# Replacements in a nanobody against a Gcp-like domain-containing protein

The target is a Gcp-like domain-containing protein from Planctomycetota.

Target sequence: MKVLGIETSGNIGGISLCENQQCIITKTFSGIVQHERELVPAIKDALEEAHWQINDIEVIAVNVGPGSYTGLRIGVTCAKTLGYALNRPVVDVPIFDIIAENYHSDGTLSLCPIIDARRKHVYACVYLFEGNRKKRLTEFLVIEPEKLLALLPRPVTIFGDGIPLYKEIFSQEDIIIEAEYYAIPKPEHVALLGEKLYVSGYQCALEKLLPLYLQR

Starting nanobody, numbered sequentially along the chain: EVQLLESGGGEVQPGGSLRLSCAASGFTLSDYNMSWYRQAPGKQREWVSIILADGGTAYAESVKGRFTISRDNAKNTLYLQMSSLRAEDTAVYYCARGFGKDPSLRGPPREPYWGQGTLVTVKP

Here is the predicted structure of the unmutated complex.
């Protein structure tokens, strides 16, 4: 399928055009303020380079967070507008699945991206490595770091901005702490995961498509 | 209402065997990843084993080869067969419901559902 992936949750935003689980073109832009100015031109430029018409897009995938409210609103609004204008399905893609795709098996049993949720809590989602695949073990968690430790199948790889404040809690023999840059979402993964979700029979009702952000 | 009730704990000699049960109500057990956890006195709760909704299993290294997780979908019951038990296996064992078969992260963040636990004591 021809899929547009939209990523605007963090400082590095972008889009990707993917076909049949292969990414053809990716455009990135930096700075949350730049997301508003750069998003639509990046889509237009990518379509021209791919020799696609806008109506060739069959599915629109968008990262819904958690992340920057301003950035997420830009991507979600664009996805809603395209979904309505083109009469095309929109798929909301969870950030944890997106960033879990940045990391491949290294011999640990499980993987847990960890995002700071403030007030001595973290957002987390736990994945089990099964050969070359990742299986989601938990729902979207909001949890104290000490309680998260009890949920992790060991040995485990962890990464994300929810670790530094609690480094002493996470510094254990069977916990591998990986670079924080693994938590930077990629627009390619938004598109590829979005296609998989759509093929499995999932899509988002446009009126219910809302961004999640870190602060309430 | 989701409920999990563990049973089958007790005292056992080293090298012995026990079978733990977790009766589930309020949901279809086979639609969820189901796990066993344990908490030894004075220690942090730790993961023991999981059975995925699709039937795949995994085990903590410390119990691999000695423990077997299974389920009976007709009885809506999760099991943990424990053999070659050691003193360090002494703990309260909990079953937990994890992620369901819906692939999206919809709804609010939450902690797993826990049972009340069943005590396993392996004599020194």
């Amino acid at each position: 399928m021809k899929v547009l992936g939209i990523e605007t949750s963090g400082n590095i935003g972008g889009i990707s055009l993917c076909e049949n689980q292969q990414c053809i073109i990716t455009k990135t832009f930096s700075g949350i303020v730049q997301h508003e100015r750069e998003l639509v031109p990046a889509i237009k430029d990518a379509l021209e380079e791919a020799h696609w018409q806008i109506n060739d897009i069959e599915v629109i995938a968008v990262n819904v967070g958690p992340g920057s409210y301003t950035g997420l609103r830009i991507g979600v609004t664009c996805a809603k507008t395209l979904g309505y204008a083109l009469n095309r399905p929109v798929v909301d893609v969870p950030i944890f699945d997106i960033i879990a795709e940045n990391y491949h098996s290294d011999g640990t049993l499980s993987l847990c991206p960890i995002i700071d949720a403030r007030r001595k809590h973290v957002y987390a989602c736990v994945y089990l490595f099964e050969g070359n695949r990742k299986k989601r073990l938990t729902e979207f968690l909001v949890i104290e770091p000490e309680k998260l430790l009890a949920l992790l199948p060991r040995p485990v790889t962890i990464f994300g901005d929810g670790i530094p404040l609690y480094k002493e809690i996470f510094s254990q023999e069977d916990i591998i702490i990986e670079a924080e840059y693994y938590a930077i979402p990629k627009p390619e993964h938004v598109a590829l995961l979005g296609e998989k979700l759509y093929v499995s029979g999932y899509q988002c009702a446009l009126e219910k498509l809302l961004p999640l952000y870190l602060q309430r | 209402e989701v409920q999990l009730l563990e049973s089958g704990g007790g005292e056992v000699q080293p090298g012995g065997s026990l079978r733990l049960s977790c009766a589930a109500s309020g949901f279809t057990l086979s639609d969820y990843n189901m796990s066993w956890y344990r908490q030894a006195p004075g220690k942090q709760r730790e993961w023991v084993s999981i059975i995925l909704a699709d039937g795949g299993t995994a085990y903590a290294e410390s119990v691999k080869g000695r423990f077997t997780i299974s389920r009976d979908n007709a009885k809506n019951t999760l099991y943990l067969q424990m053999s070659s038990l050691r003193a360090e296996d002494t703990a309260v064992y909990y079953c937990a419901r994890g992620f369901g078969k819906d692939p999206s992260l919809r709804g609010p963040p939450r902690e797993p559902y826990w049972g009340q636990g069943t005590l396993v004591t392996v004599k020194p």

None of these nanobodies has been made or assayed, so every structure and binding outcome is a computed prediction.

## R97F, R106E and R110Y

Relative to the starting sequence, R97F, R106E and R110Y together make the predicted interaction weaker. All three remove arginines from the binder's CDR3 loop. R106 forms a salt bridge with target D92 and a hydrogen bond with target Y202, while R110 pairs with target E139, which R97 only grazes. The mutant cannot be placed reliably, but losing positive charge opposite these acids is a likely cost. The start remains the parent sequence.

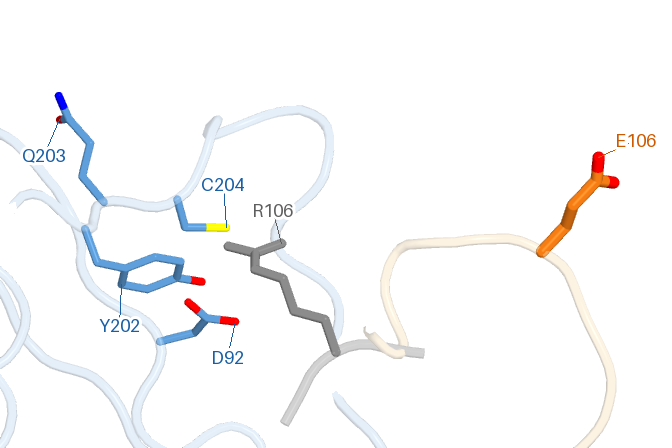
R106E overlaid on the parent pose near target D92 and Y202, with the old side chain gray, the new one orange and target residues blue. Here and below, any dashes link polar atoms that lie close in one sampled model; the text goes by what most predictions agree on, which may be fewer bonds.

## R110F

The predicted outcome of R110F is a large loss of binding, and the replacement is dropped. Phenylalanine cannot reproduce the salt bridge between binder R110 and target E139. There is no dependable pose to inspect, so the missing charge, the rigid ring or both could be responsible.

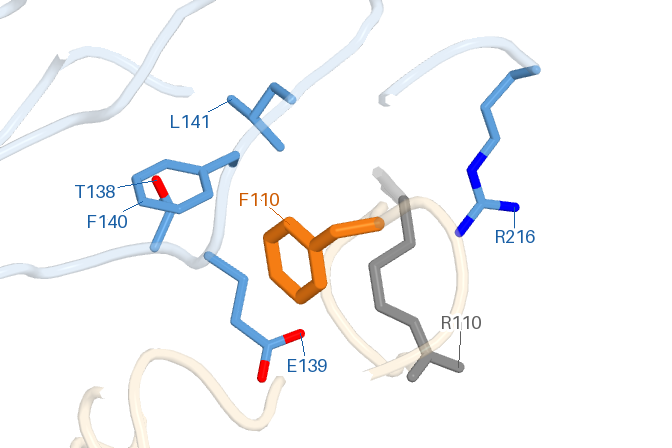
R110F beside target T138, E139, F140 and L141.

## D102F, R110W and P112A

For D102F, R110W and P112A, the computed verdict is a loss, leaving the parent sequence in place. Binder D102 only brushes target R136, but R110 holds the salt bridge to target E139 and P112 rests against target L151. The mutant's placement is uncertain. Another aromatic at 110 is a reasonable suspect, though the other replacements may contribute.

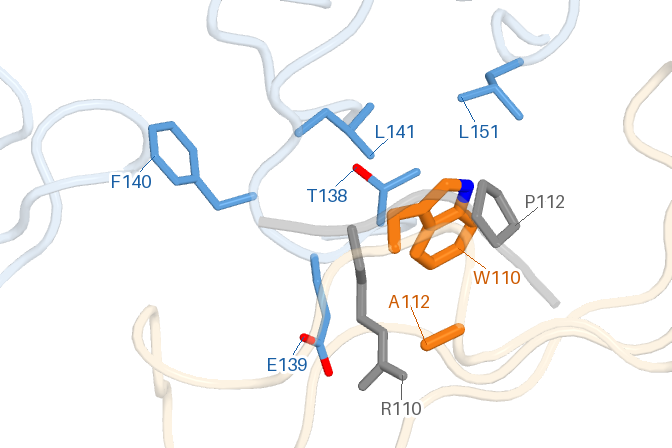
R110W and P112A with target E139, F140 and L151.

## F99D and P103E

Taken together, F99D and P103E appear to disfavor modelled binding, and neither is kept. Binder F99 lies across target R136, T138 and E139, and its backbone hydrogen-bonds to that of target L137. The backbone of binder P103 bonds to target R136. No clear pose emerges for the mutant, but it plausibly suffers from losing the ring and bringing acids toward target E139.

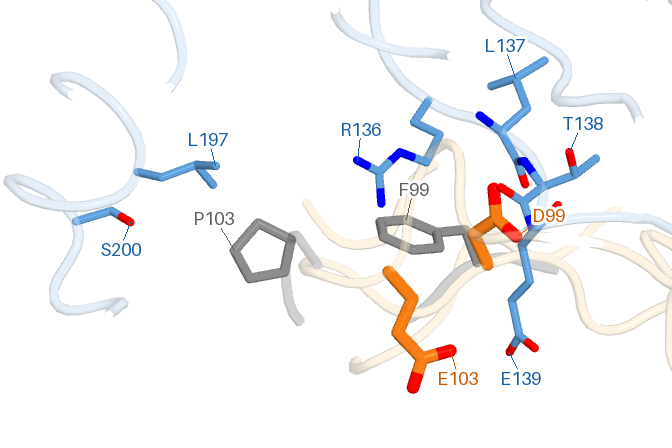
F99D and P103E overlaid on the parent pose along target R136 to E139.

## P103Y and L105Y

Relative to the parent sequence, P103Y and L105Y make the predicted interaction neither stronger nor weaker. Binder position 103 trades its bond to target R136 for contact with E139 and a hydrogen bond to the F140 backbone. Binder Y105 still meets target P94 and F140, leaves R136 and E139, reaches L212 and hydrogen-bonds to D92. Meanwhile, binder R106 swaps its hydrogen bond to target Y202 for one to the L210 backbone. The exchanges seem to cancel, and the parent stays.

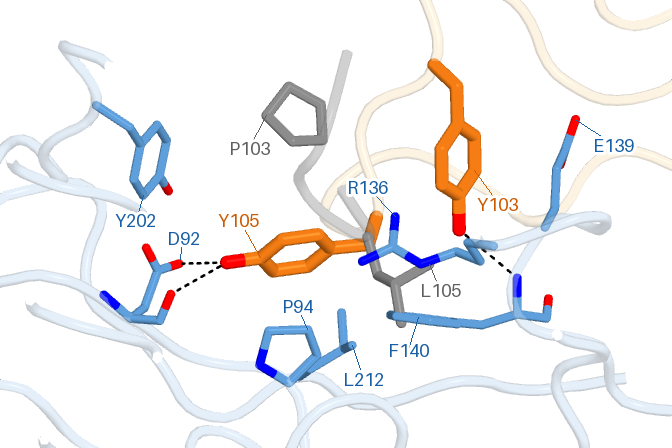
P103Y and L105Y among target D92, P94, E139, F140 and L212.

## L105S and E111P

The outcome of L105S with E111P is no real change in predicted binding, so neither is adopted. Serine gives up the packing of binder L105 against target P94, R136, E139 and F140, retaining only glancing contacts. Binder E111 has little to lose, merely skimming target V142, I143 and K147. The leucine looks well seated, yet is apparently dispensable in this setting.

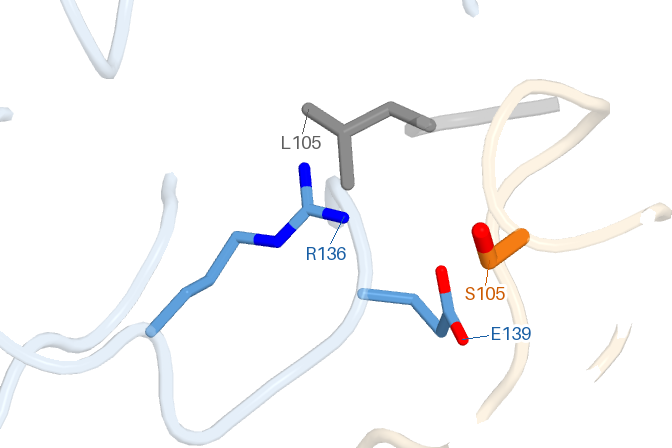
L105S near target R136 and E139, with the parent overlaid on the mutant pose.

## F99H, D102L and S104R

F99H, D102L and S104R come out as a predicted loss and are set aside. Binder D102 and S104 hardly reach target R136, whereas F99 covers the target stretch from R136 to E139. A more polar ring at 99 might fit less well, or R104 might be repelled by target R136. Without a trustworthy pose, both remain conjecture.

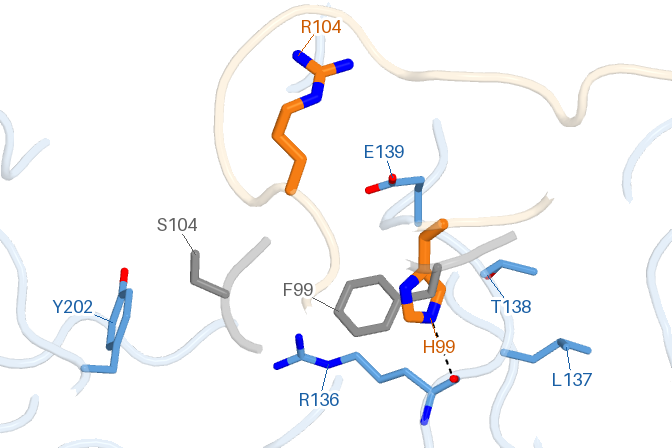
F99H and S104R with target R136 to E139 and Y202.

## P103S, L105V and P109M

As a group, P103S, L105V and P109M appear to favor predicted binding strongly, and this mutant becomes the parent sequence. The pose shifts. Binder S103 hydrogen-bonds to target E139, the smaller V105 withdraws to a light touch on target L212, and M109 makes backbone hydrogen bonds with the backbones of target F140 and V142.

Next door, binder P108 settles against target Y123, F140 and V142. In exchange, binder F99 loses contact with target E139, and binder R106 loses its salt bridge to target D92 and hydrogen bond to Y202. The benefit may come from reseating the loop as a whole, and cannot be assigned to one replacement.

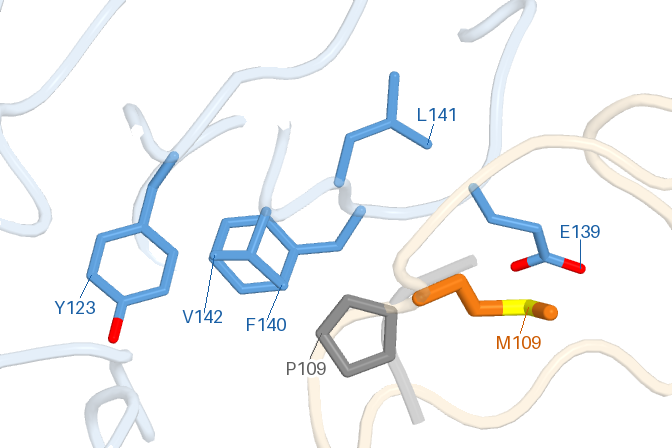
P109M beside target Y123 and E139 to V142.

## G98L

Relative to the parent sequence, G98L makes the predicted interaction stronger, and it is carried forward. The local contacts do not explain this, since leucine, like glycine, only skims target L137, T138 and E139. Elsewhere, binder E111 gains a salt bridge with target K147. Replacing a flexible glycine may help hold CDR3 in a suitable shape.

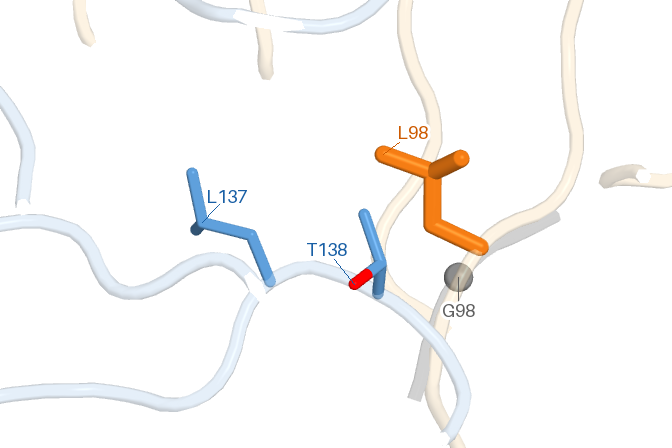
G98L opposite target L137 and T138.

## D54S and L98V

The computed outcome of D54S with L98V is a large loss of binding, so the parent sequence stands. In the binder's CDR2, D54 forms a salt bridge with target K135 while sitting near the like charge of target E130. Serine would remove both attraction and repulsion, and the shorter, beta-branched valine at 98 could disturb CDR3. The mutant has no reliable pose, and these effects cannot be separated.

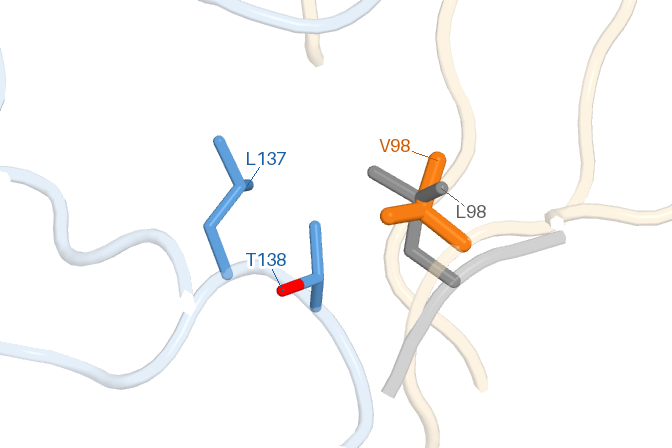
L98V opposite target L137 and T138.

## F99Q

For F99Q, the predicted verdict is neutral, and phenylalanine is retained. Glutamine preserves the packing against target R136, T138 and E139 and the backbone bond to L137. Among the changes elsewhere, binder G100 and R110 gain hydrogen bonds to target E139 and F140, respectively, while binder E111 loses its salt bridge to target K147. In this parent, position 99 apparently needs no aromatic ring, which cautions against blaming the earlier losses on its removal.

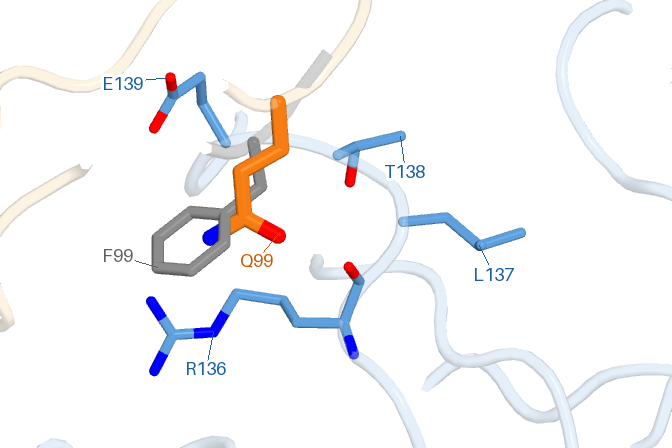
F99Q along target R136, L137, T138 and E139.

## L52E, L98Q and S104F

Taken together, L52E, L98Q and S104F appear to disfavor modelled binding and are not kept. Yet each adds contact: binder E52 makes a salt bridge with target K135, Q98 lies against target L137 and T138, and F104 meets target P94. Binder Q44 does lose its bond to the target E146 backbone, and binder I50 takes over from A58 against target L128. The contacts offer no clear explanation, though stripping water from the new polar groups may cost more than they return.

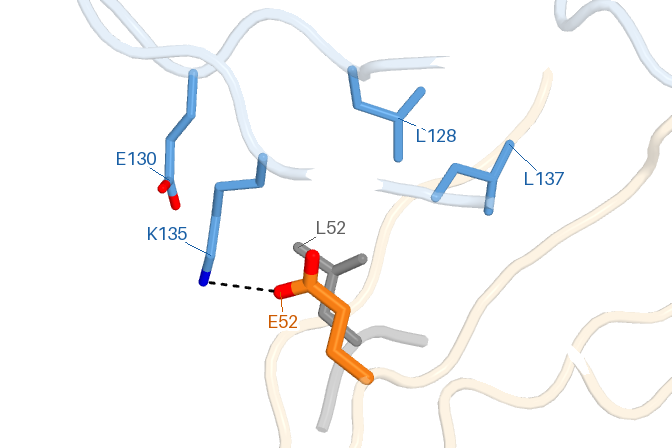
L52E among target L128, E130, K135 and L137.

## N33L and P112E

Compared with the parent sequence, N33L and P112E make the predicted interaction much weaker, and both are discarded. In the binder's CDR1, N33 hydrogen-bonds to the backbone of target R136 and L137, which a leucine side chain cannot do. P112E puts a charge where proline rests on the nonpolar target L151. Either could be damaging, and the mutant cannot be positioned with confidence.

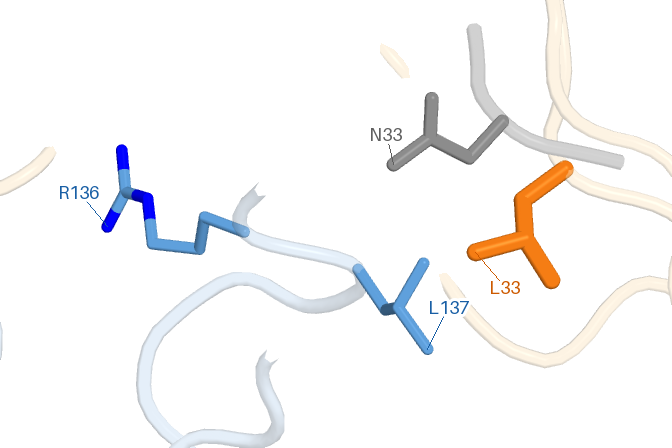
N33L beside target R136 and L137.

## A58H and M109P

The outcome of A58H with M109P is a gain in predicted binding, and the mutant becomes the parent sequence. Binder H58 keeps alanine's contact with target L128 and extends to target E130, making a hydrogen bond. The restored P109 lies against target F140, L141 and V142, whereas M109 in the preceding parent packs only against E139.

Binder V105 and R110 also gain packing against target R136 and E139, respectively, and binder R106 bonds to the target D92 backbone. Either replacement may drive the gain, but methionine is evidently not required at 109.

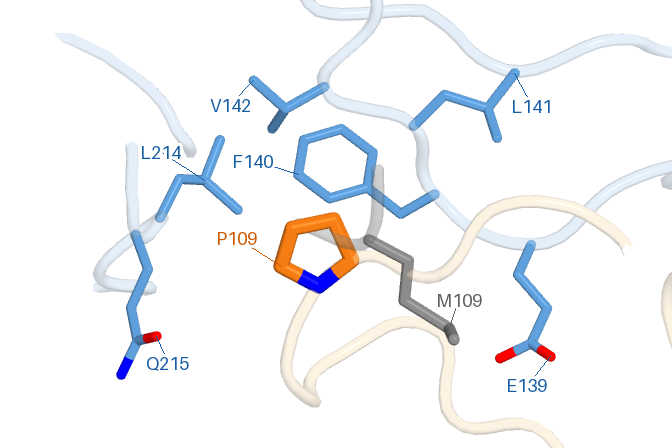
M109P alongside target E139, F140, L141 and V142.

## F99W, R106V and E111V

F99W, R106V and E111V come out as a computed loss, leaving the parent sequence unchanged. Binder W99 keeps most of phenylalanine's contacts. V106 nestles among target V64, D92, P94 and L212, but gives up arginine's salt bridge and hydrogen bonds at target D92 and Y202. Binder V111 loses the packing against target I143. The missing polar contacts at 106 are a plausible cause, though no mutant isolates them.

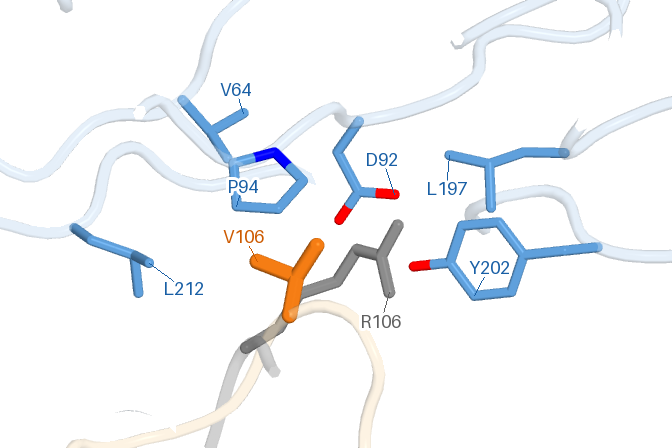
R106V among target V64, D92, P94, Y202 and L212.

## R110L

Taken on its own, R110L appears to disfavor predicted binding, so arginine stays. Leucine still touches target E139, but the backbone bond to target F140 disappears, as do the contacts of binder Q44 and E111 with target E146 and I143. R110 shows no salt bridge in this parent, so it may matter both for positioning the loop and for keeping positive charge near target E139.

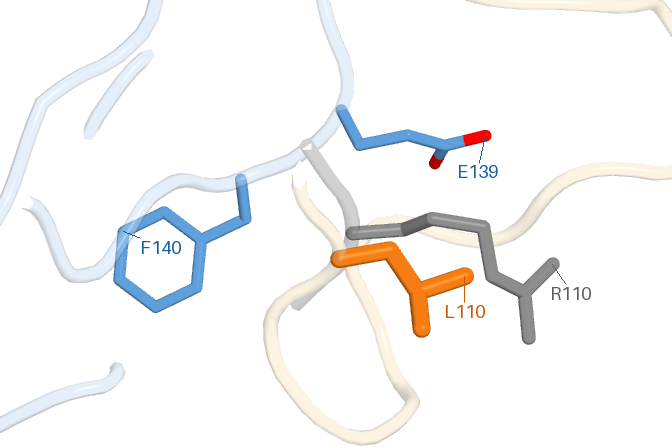
R110L beside target E139 and F140.

## The best design and what the target favors

The best design comes from the A58H and M109P mutant and is predicted to bind far better than the start, with a confidently modelled interface. It carries A58H, G98L, P103S and L105V, with position 109 back at proline.

Final sequence: EVQLLESGGGEVQPGGSLRLSCAASGFTLSDYNMSWYRQAPGKQREWVSIILADGGTHYAESVKGRFTISRDNAKNTLYLQMSSLRAEDTAVYYCARLFGKDSSVRGPPREPYWGQGTLVTVKP

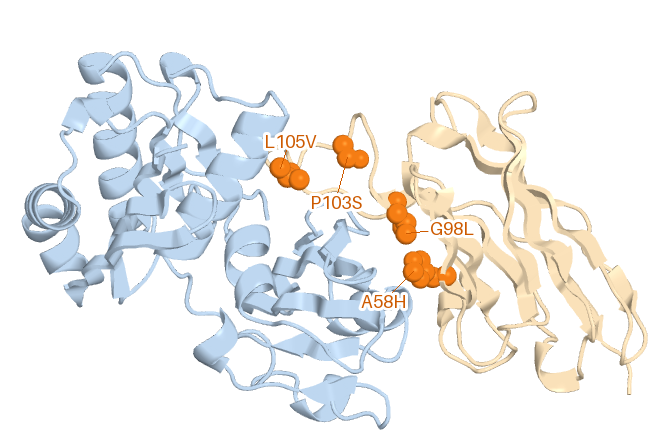
The whole final complex, with the target pale blue, the binder pale orange and side chains that differ from the start as orange spheres.

The predictions favor a binder that follows the target from R136 to V142 and hydrogen-bonds to its backbone, here through the N33 side chain and the main chain at 99 and 110. Along this stretch, they favor leucine over glycine at binder position 98, accept phenylalanine or glutamine at 99, and prefer arginine at 110. Small side chains at 103 and 105, polar and nonpolar respectively, and proline at 109 are supported only in combinations.

Around that stretch, the favored models pair binder R106 with target D92, binder D54 with target K135, and binder H58 with target E130. The binder's Y37, P112 and W114 cover target L151, and its W47 covers target L109 and P153, suggesting that these patches want aromatic or nonpolar partners.

The clearest thing to avoid is a hydrophobic replacement for R110. Mutants that remove the polar groups at binder positions 33, 54 or 106, or add acids at 99, 103 or 112, also fare poorly, though always alongside other replacements. Extra contacts alone do not ensure better predicted binding, and the way the whole CDR3 loop sits seems to matter at least as much.